# Side-chain swaps in a minibinder against an Apocrita UDP-glucuronosyltransferase

A lone tryptophan sits in a loop at the binding site of this target, a UDP-glucuronosyltransferase sequence from Apocrita, possibly a single domain. Beside it lie hydrophobic strands bordered by lysines and an arginine. Nothing here is measured: all structures and effects on binding are model predictions.

Target sequence: MAIETLPREALLAFYASFAKIAPVKVLMKCSNTTKLPPGLPSNVMTLPWIQQIAVLRHKNTRVFITHGGLMGTQEAFYYGIPMIGIPVFADQIKNVRILVNKNMACMLNPDNINEETVDAALNALLKDPKYR

Starting 80-residue binder: DKKKKGSFLSYGLYRSDNDSNGLAFLISFDDLSEEDAERASELWDRLAELIQEYEETGDEEAAEEFRETGEEFDRILDEN

Folding the sequences together gives this model.
């Protein structure tokens, strides 16, 4: 499920929270940028195609944001990349819960995405040593 | 060196065999020197401009500059 399919309010919450973590950069997958609200922060770059494994194994990658599909979560776990999970389906919820219990993820409820909940997840994963 | 296959930005404007199912990735320059972090940030800003230009115009010169700029960006990250 693509990021541009999130509600406008959720996308704007991500914009606000991503802007706050500068100079950390955000590489965001987006196939159709015309569907994004205006105001994309300067530290965010969109690409229509991203080499996921290459990015996840790169030493400069700190956090992976995902809906919690099994393959992607296993890849990020293998490379030691903590995750924000935004699960929509039951199997995604289960996958993300396992990672939360292992201190490898924070869960964001797709029905409760706002600046406060996104800030909390980003700050935890970027700053709290328990996710290392 | 064939690091282009392992580089995460140099393929970005062209379809990839292993495209992401993920939503976003956070990338930090904290391990770079101040000089390298500043240069990497300048290149990041230019890459973002080139993506927007390519999406708006289809100009293949923008795509080629993106590739060249991405290679420089990747070299800076790899050298640290």
């Amino acid at each position: 499920m693509a990021i541009e399919t999130l509600p406008r309010e959720a996308l704007l919450a991500f914009y606000a929270s991503f802007a706050k973590i500068a100079p950390v950069k955000v590489l965001m997958k987006c196939s159709n940028t015309t569907k994004l609200p205006p105001g994309l922060p300067s530290n965010v770059m969109t690409l229509p195609w991203i080499q996921q494994i290459a990015v996840l194994r790169h030493k400069n990658t700190r956090v992976f944001i995902t809906h919690g599909g099994l393959m992607g979560t296993q890849e990020a776990f293998y490379y030691g990349i903590p995750m924000i999970g935004i699960p929509v389906f039951a199997d995604q919820i289960k996958n993300v819960r396992i990672l939360v219990n292992k201190n490898m993820a924070c869960m964001l409820n797709p029905d409760n995405i706002n600046e406060e909940t996104v800030d909390a997840a980003l700050n935890a994963l970027l700053k709290d040593p328990k996710y290392r | 060196d064939k690091k282009k296959k392992g580089s995460f930005l140099s393929y970005g404007l062209y379809r990839s065999d292993n495209d992401s199912n993920g939503l976003a990735f956070l990338i930090s320059f904290d391990d770079l020197s101040e000089e390298d972090a500043e240069r990497a940030s300048e290149l990041w800003d230019r890459l973002a401009e080139l993506i927007q230009e390519y999406e708006e115009t289809g100009d293949e010169e923008a795509a080629e500059e993106f590739r060249e700029t991405g290679e420089e960006f990747d070299r800076i990250l790899d050298e640290n």

Binder residues 23–28 form a strand that pairs with target strands on both sides. A binder loop passes the tryptophan, target W49, and the binder's second helix covers target K25, M45 and L47. Each round alters the best design so far, called the reference. Swapped residues are always the binder's.

## Round 1

The swaps are L47→F/I51→L, in the second helix. Both original residues pack against target M45, and I51 also meets target L47. The predicted effect on affinity is detrimental.

The phenylalanine reaches both target residues, but the leucine leaves M45 and only grazes the target. Binder E55 also loses its hydrogen bond to target T33. This patch may be sensitive to shape as well as hydrophobicity.

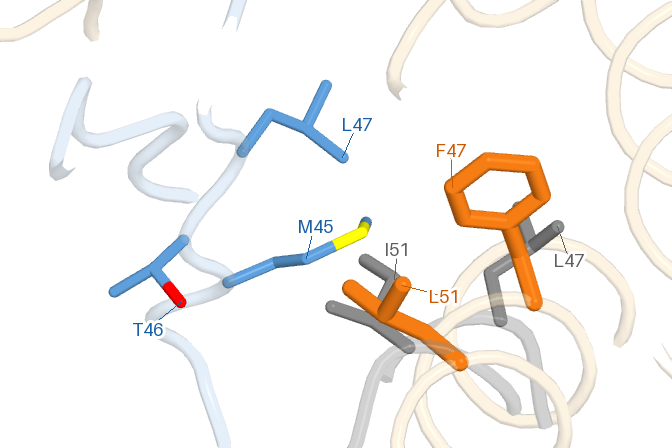
I51→L and L47→F near target M45, T46 and L47, with old side chains in gray, new ones in orange and target residues in blue. Dashes in these pictures mark polar contacts in a single prediction; the text counts only contacts that most of the models share.

## Round 2

The binder receives I27→R/F29→Y/A48→P/N80→T. Strand residue I27 rests on target L27 and N60, and F29 on target K25, while A48 and N80 make marginal contact. The predicted outcome is a steep decline in binding.

No reliable bound structure emerges. Arginine in a hydrophobic position and proline within a helix are both plausible causes.

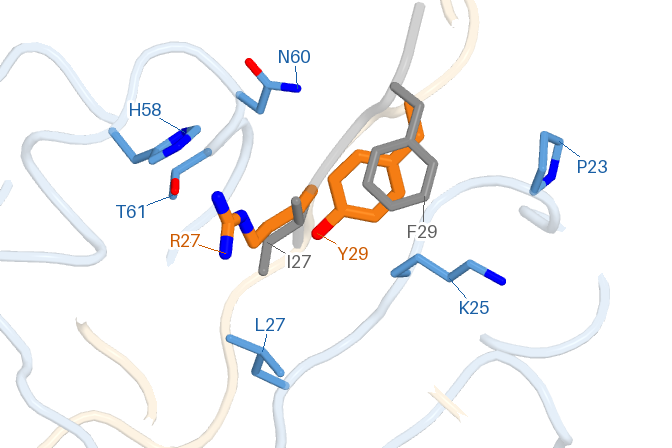
I27→R and F29→Y near target K25, L27 and N60.

## Round 3

In G6→S/G22→A, the first glycine brushes target A54 and R57, and the second hydrogen-bonds to target Q52 through its backbone. Judged against the reference, the variant's modelled hold is neither firmer nor looser.

Serine makes no stable contact, while alanine trades the Q52 bond for packing on target F64. The exchanges appear to balance, and the reference stays.

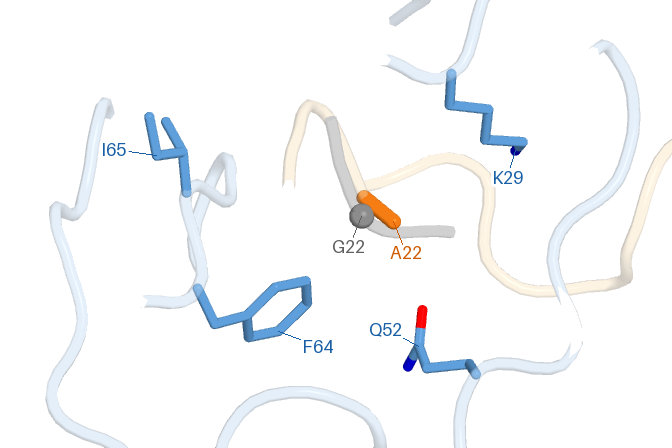
G22→A near target K29, Q52 and F64.

## Round 4

L9→M/L77→F alters a loop leucine lying on target L27 and M45 and a helical leucine lying on target H58 and N60. Under these swaps, predicted binding is essentially unaffected.

Methionine retains M45, and phenylalanine retains H58 and N60. The larger side chains find no new partners, which may explain the tie.

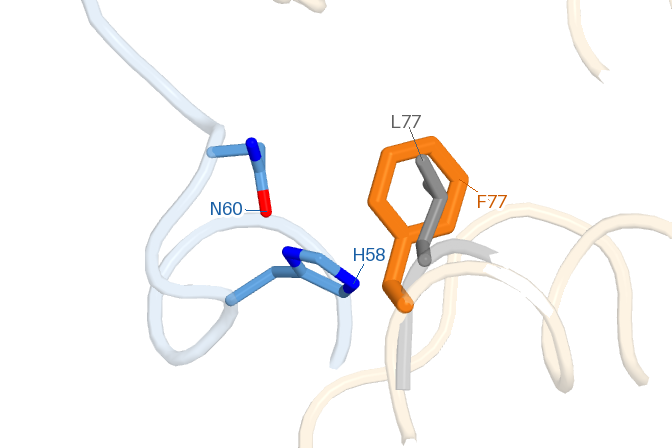
L77→F beside target H58 and N60.

## Round 5

Next comes F25→W/F29→D/W44→Y/I51→Q. F25 fills a pocket of target I50, Q52, V55, L56 and F64. The others cover target K25, V26, L27, M45 and L47. With these swaps, the binder is expected to be a looser partner.

Tryptophan keeps the pocket, aspartate pairs with target K25, and tyrosine bonds to the target backbone. However, glutamine leaves target M45 and L47, and the binder loop loses bonds to target K29 and I50. These losses may outweigh the gains.

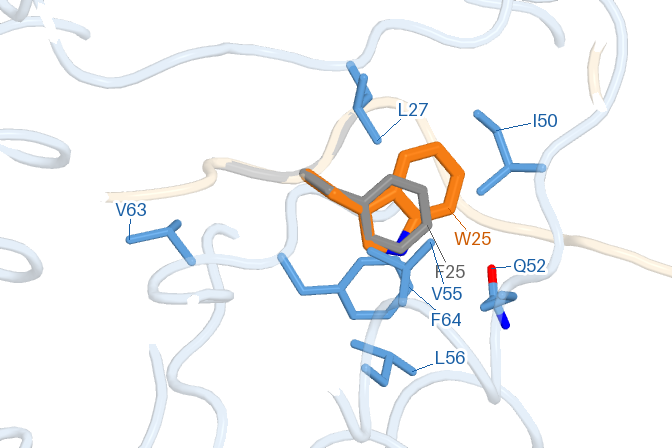
F25→W among target I50, Q52, V55, L56 and F64.

## Round 6

L23→V/W44→D replaces a strand leucine packed on target I3, I65 and T66 and the tryptophan spanning target K25, V26, L27 and M45. The computed effect on affinity is strongly detrimental.

The complex can no longer be modelled with confidence. A small, charged aspartate probably cannot replace the broad indole ring, although the shorter valine may contribute.

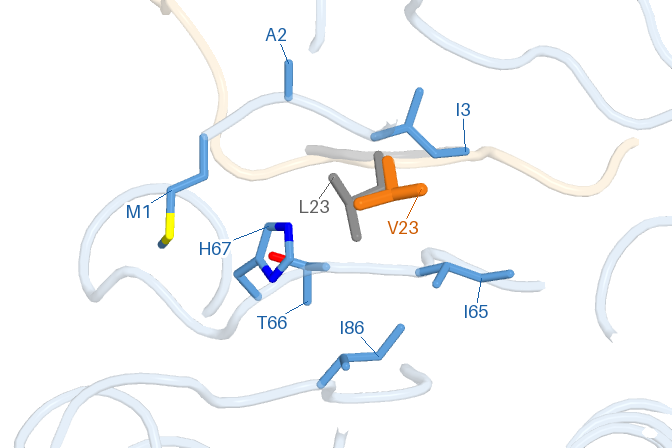
L23→V near target I3, I65 and T66.

## Round 7

The change is L9→D/L26→A. L9 touches target L27 and M45, while L26 reaches into a hydrophobic pocket including target I21, V24, V63 and L126. The predicted outcome is no appreciable change.

Aspartate makes no lasting contact. Alanine gives up most of the pocket but keeps the backbone bonds to target R62 and V63, suggesting that filling this pocket is optional. The starting design remains the reference.

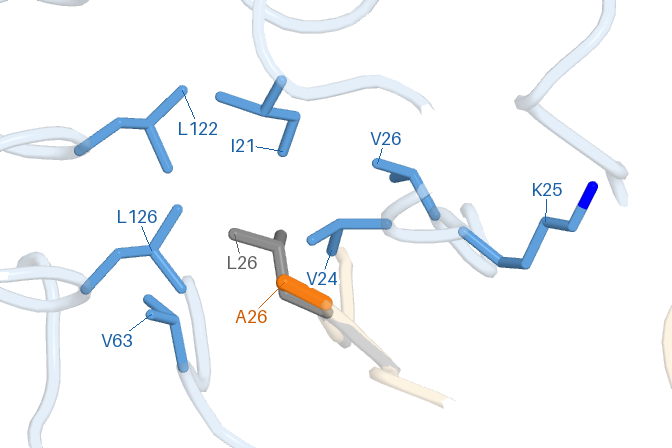
L26→A near target I21, V24, V63 and L126.

## Round 8

S10→A/R15→P/L26→T/S41→D combines four swaps. S10 has no stable contact, R15 lies on target W49, L26 occupies its pocket, and S41 grazes target K25. Judged against the reference, the modelled hold is firmer, and all four are carried forward.

Alanine stays off the target, and proline keeps the W49 contact as binder G12 gains a backbone bond to that tryptophan. Threonine hydrogen-bonds to the backbone of target V63, and aspartate forms a salt bridge with target K25. A stiffer loop and the new polar pairs could each help, but their effects are not separated.

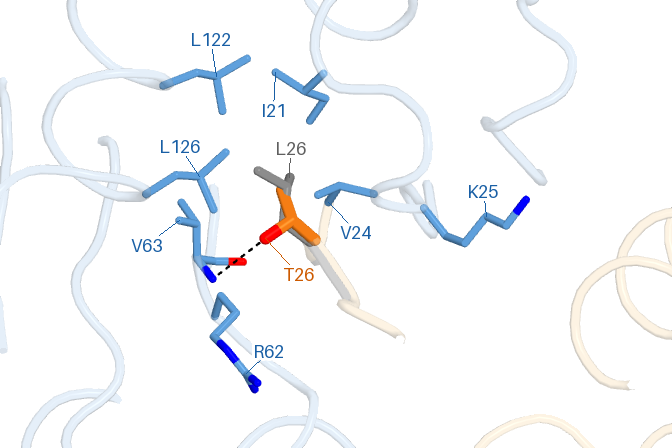
L26→T near target R62 and V63.

## Round 9

The swaps are G22→Y/T26→V/S28→Q/W44→L. The first three positions bond to target Q52, V63 and N60, respectively, and W44 covers target K25, V26 and N43–M45. Under this set, predicted binding is much worse.

Leucine retains only target K25 and M45, and valine lacks threonine's hydrogen-bonding hydroxyl. Glutamine adds contact with target V24. Tyrosine packs on target K29, I50 and F64, while binder D19 and S20 lose their bonds to I50. Loop displacement and reduced coverage at position 44 are likely contributors.

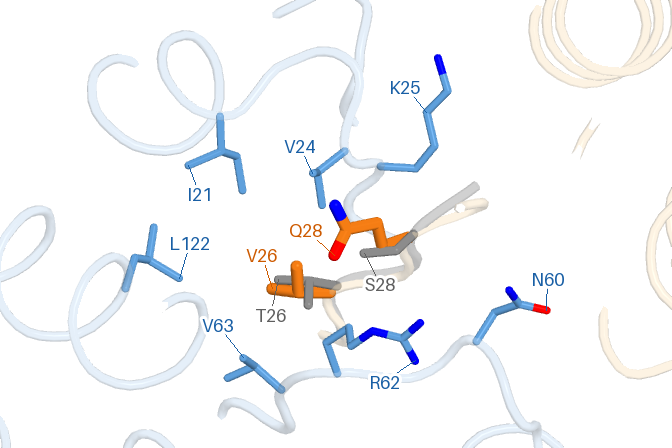
T26→V and S28→Q near target V24, N60, R62 and V63.

## Round 10

G6→N/F25→Y alters the glycine near target R57 and the phenylalanine in the pocket beside target Q52. With these swaps, the binder is expected to be a tighter partner, and it becomes the reference.

Asparagine hydrogen-bonds to R57. Tyrosine preserves most of the aromatic packing and hydrogen-bonds to Q52, apparently suiting a hydrophobic pocket with a polar rim. Either swap could offset the bonds that the binder loop loses to target I50 and Q52.

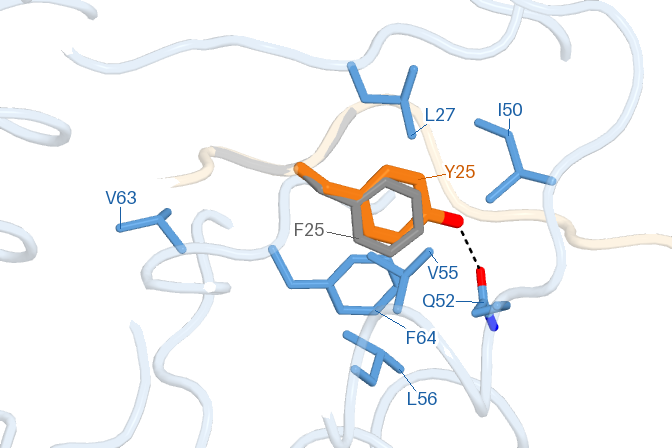
F25→Y among target I50, Q52, V55, L56 and F64.

## Round 11

In N21→K/L23→M, the asparagine only skims target Q52, whereas the leucine packs on target I3 and I65–H67. No clear effect on affinity is expected.

Lysine remains peripheral. Methionine preserves the strand pairing and extends to target L6 and I86, so it seems an adequate hydrophobic substitute. Neither swap is kept.

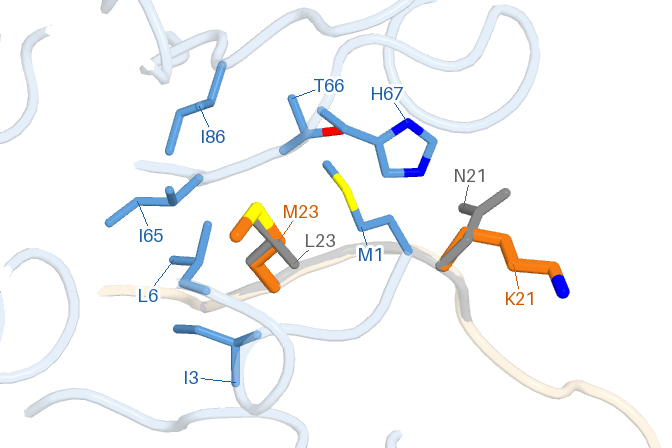
L23→M and N21→K near target M1, I3, L6, I65 and I86.

## Round 12

The binder receives Y11→K/N80→Y. Y11 lightly touches target W49, and the terminal N80 hydrogen-bonds to target K59 and N60. The predicted outcome is a decline.

Lysine only brushes target Q51, and tyrosine keeps just a backbone bond to K59. Binder N6 and S16 also lose their bonds to target R57 and Q51, suggesting a weakened polar rim.

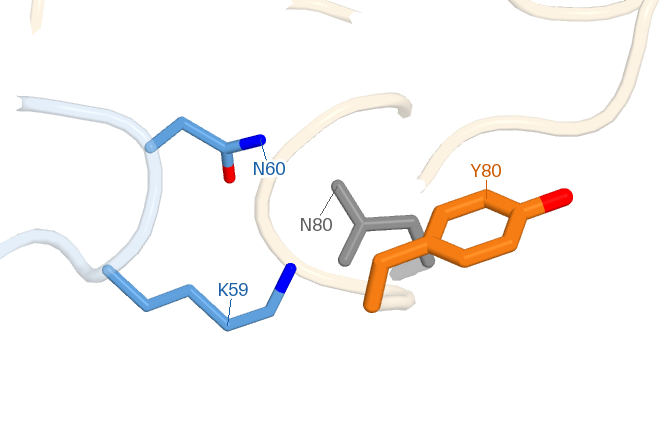
N80→Y beside target K59 and N60.

## Round 13

This round applies F8→Y/P15→T/T26→V/I51→L. F8 packs on target V55 and H58, P15 on target W49, and I51 on target M45 and L47; T26 bonds to target V63. Against the reference, the modelled hold is looser.

Tyrosine adds a hydrogen bond to target T61, but threonine scarcely reaches W49 and valine loses the side-chain bond to V63. As in round 1, leucine at 51 leaves M45. Several small losses may add up.

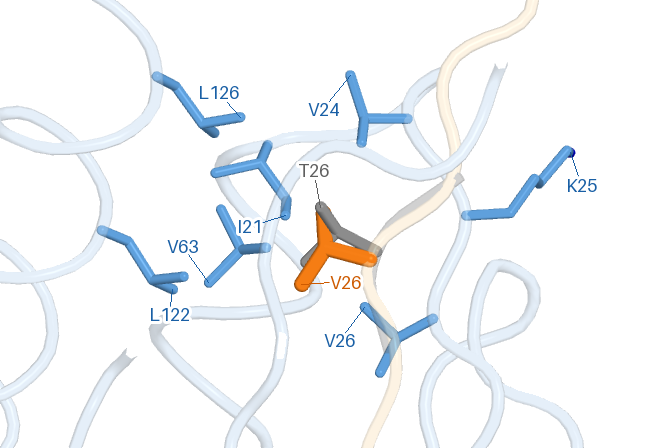
T26→V near target V24, V26 and V63.

## Round 14

In L9→F/P15→V/S16→F/F29→E, L9 grazes target M45 and L47, P15 rests on target W49, S16 bonds to target Q51, and F29 lies on target K25. Under these swaps, predicted binding is far worse.

Every new side chain finds a partner: position 9 packs on target L27, M45 and L47, positions 15 and 16 on W49, and glutamate pairs with K25. Yet the Q51 bond goes, as do binder G12's bond to W49 and binder L13's contact with target P48. The loop may be reseated, though the contacts do not fully explain so large a drop.

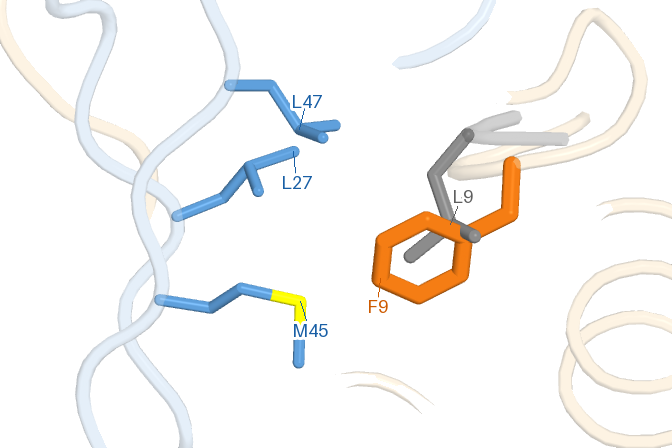
L9→F beside target L27, M45 and L47.

## Round 15

Y14→K/S16→K replaces a tyrosine at the edge of target W49 and the serine bonded to target Q51. With both lysines, the binder is expected to be a looser partner.

Neither lysine engages the target appreciably, and the loop again loses its backbone bond to W49 and its contact with target P48. Added positive charge may also suit this basic site poorly.

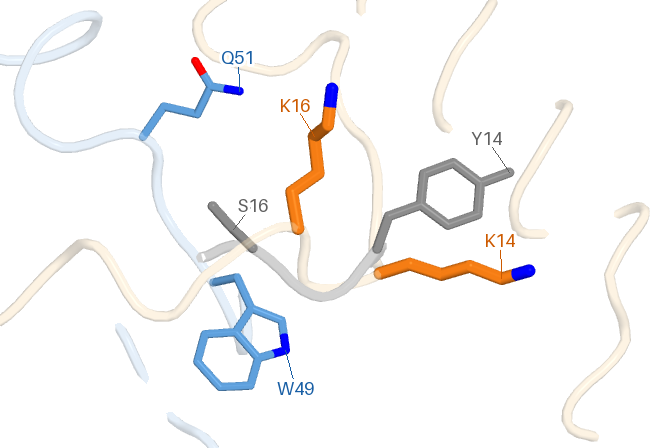
S16→K and Y14→K near target W49 and Q51.

## Round 16

G12→A/T26→I alters the glycine whose backbone bonds to target W49 and the threonine bonded to target V63. No appreciable effect on affinity is predicted.

Alanine keeps its backbone bond and touches target L47. Isoleucine refills the pocket, reaching target F18, I21, V26 and L122, which may compensate for the missing hydroxyl. The reference is unchanged.

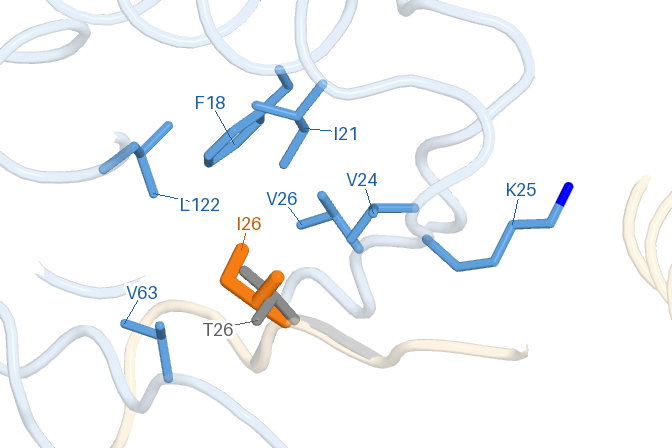
T26→I among target F18, I21, V26, V63 and L122.

## Round 17

The change is N6→Y/D19→K/D30→E/D41→E. N6 bonds to target R57, D19 and D41 form salt bridges with target K29 and K25, and D30 grazes target R62. The computed outcome is little or no change.

Tyrosine packs on R57, and the glutamates pair with R62 and K25. Lysine forfeits the K29 bridge, a loss that the R62 bridge may balance.

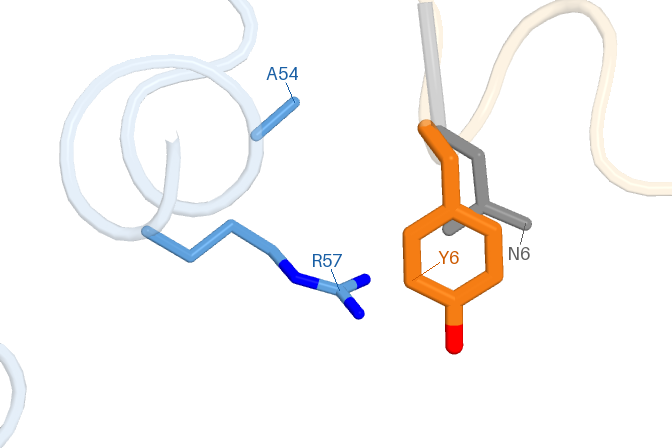
N6→Y near target A54 and R57.

## Round 18

T26→V/F66→M replaces the threonine bonded to target V63 and a third-helix phenylalanine packed on target L47. Judged against the reference, the modelled hold is looser.

Methionine has no stable target contact. Valine neither makes threonine's side-chain bond nor reaches as deep as isoleucine. All three variants with this valine decline, though it is never tested alone.

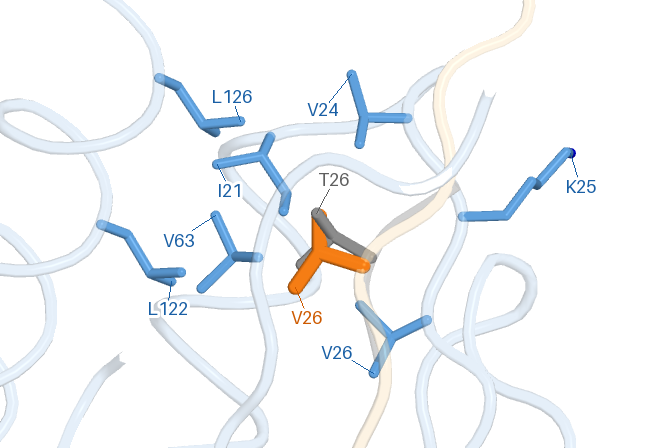
T26→V near target I21, V24 and V63.

## Round 19

The swaps are P15→R/S20→Y/L23→P/T26→P. P15 packs on target W49 and S20 on target I50 and Q52, while L23 and T26 pair with the target's strands. Under this set, predicted binding is much worse.

Arginine retains W49, but tyrosine shifts to target M71. The prolines, which lack an amide hydrogen, lose backbone bonds to target I65 and V63. Broken strand pairing is the likeliest cause.

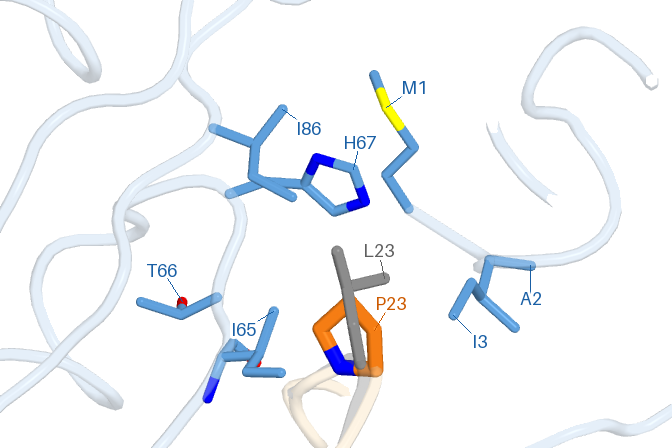
L23→P near target I3, I65, T66 and H67.

## Final design

The best design is that of round 10, carrying G6→N/S10→A/R15→P/F25→Y/L26→T/S41→D. It is predicted to bind better than the start, with a confidently modelled interface.

Final sequence: DKKKKNSFLAYGLYPSDNDSNGLAYTISFDDLSEEDAERADELWDRLAELIQEYEETGDEEAAEEFRETGEEFDRILDEN

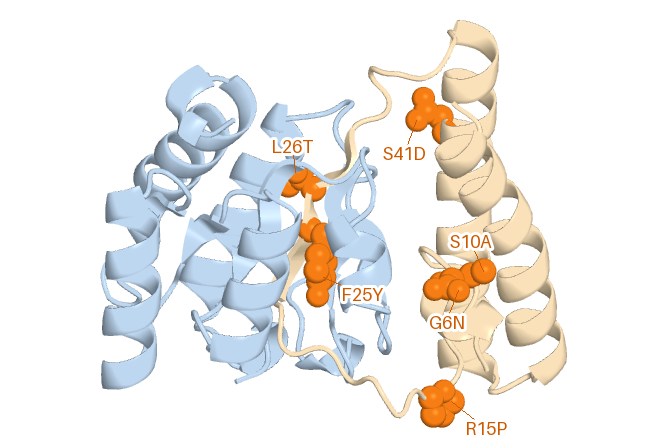
The final complex, with the target pale blue, the binder pale orange and side chains that differ from the start as orange spheres.

## What the target favors

The predictions favor an intact binder strand at 23–28, with leucine or methionine at 23, an aromatic residue at 25 and isoleucine retained at 27. Tyrosine at 25 and threonine at 26 appear in the best design, although alanine, leucine and isoleucine also seem tolerated at 26. Binder W44, L47, I51 and F66 supply hydrophobic cover around target M45 and L47.

At the rim, the models favor acidic residues facing target K25, K29 and R62, and small polar residues at binder positions 6, 16 and 80. Proline at 15 accompanies a loop seated against target W49.

Designs fare worse in prediction with strand prolines, valine at 26, replacements at 44 or 51, or long or bulky side chains at 16. Because every round combines swaps, these preferences remain inferences.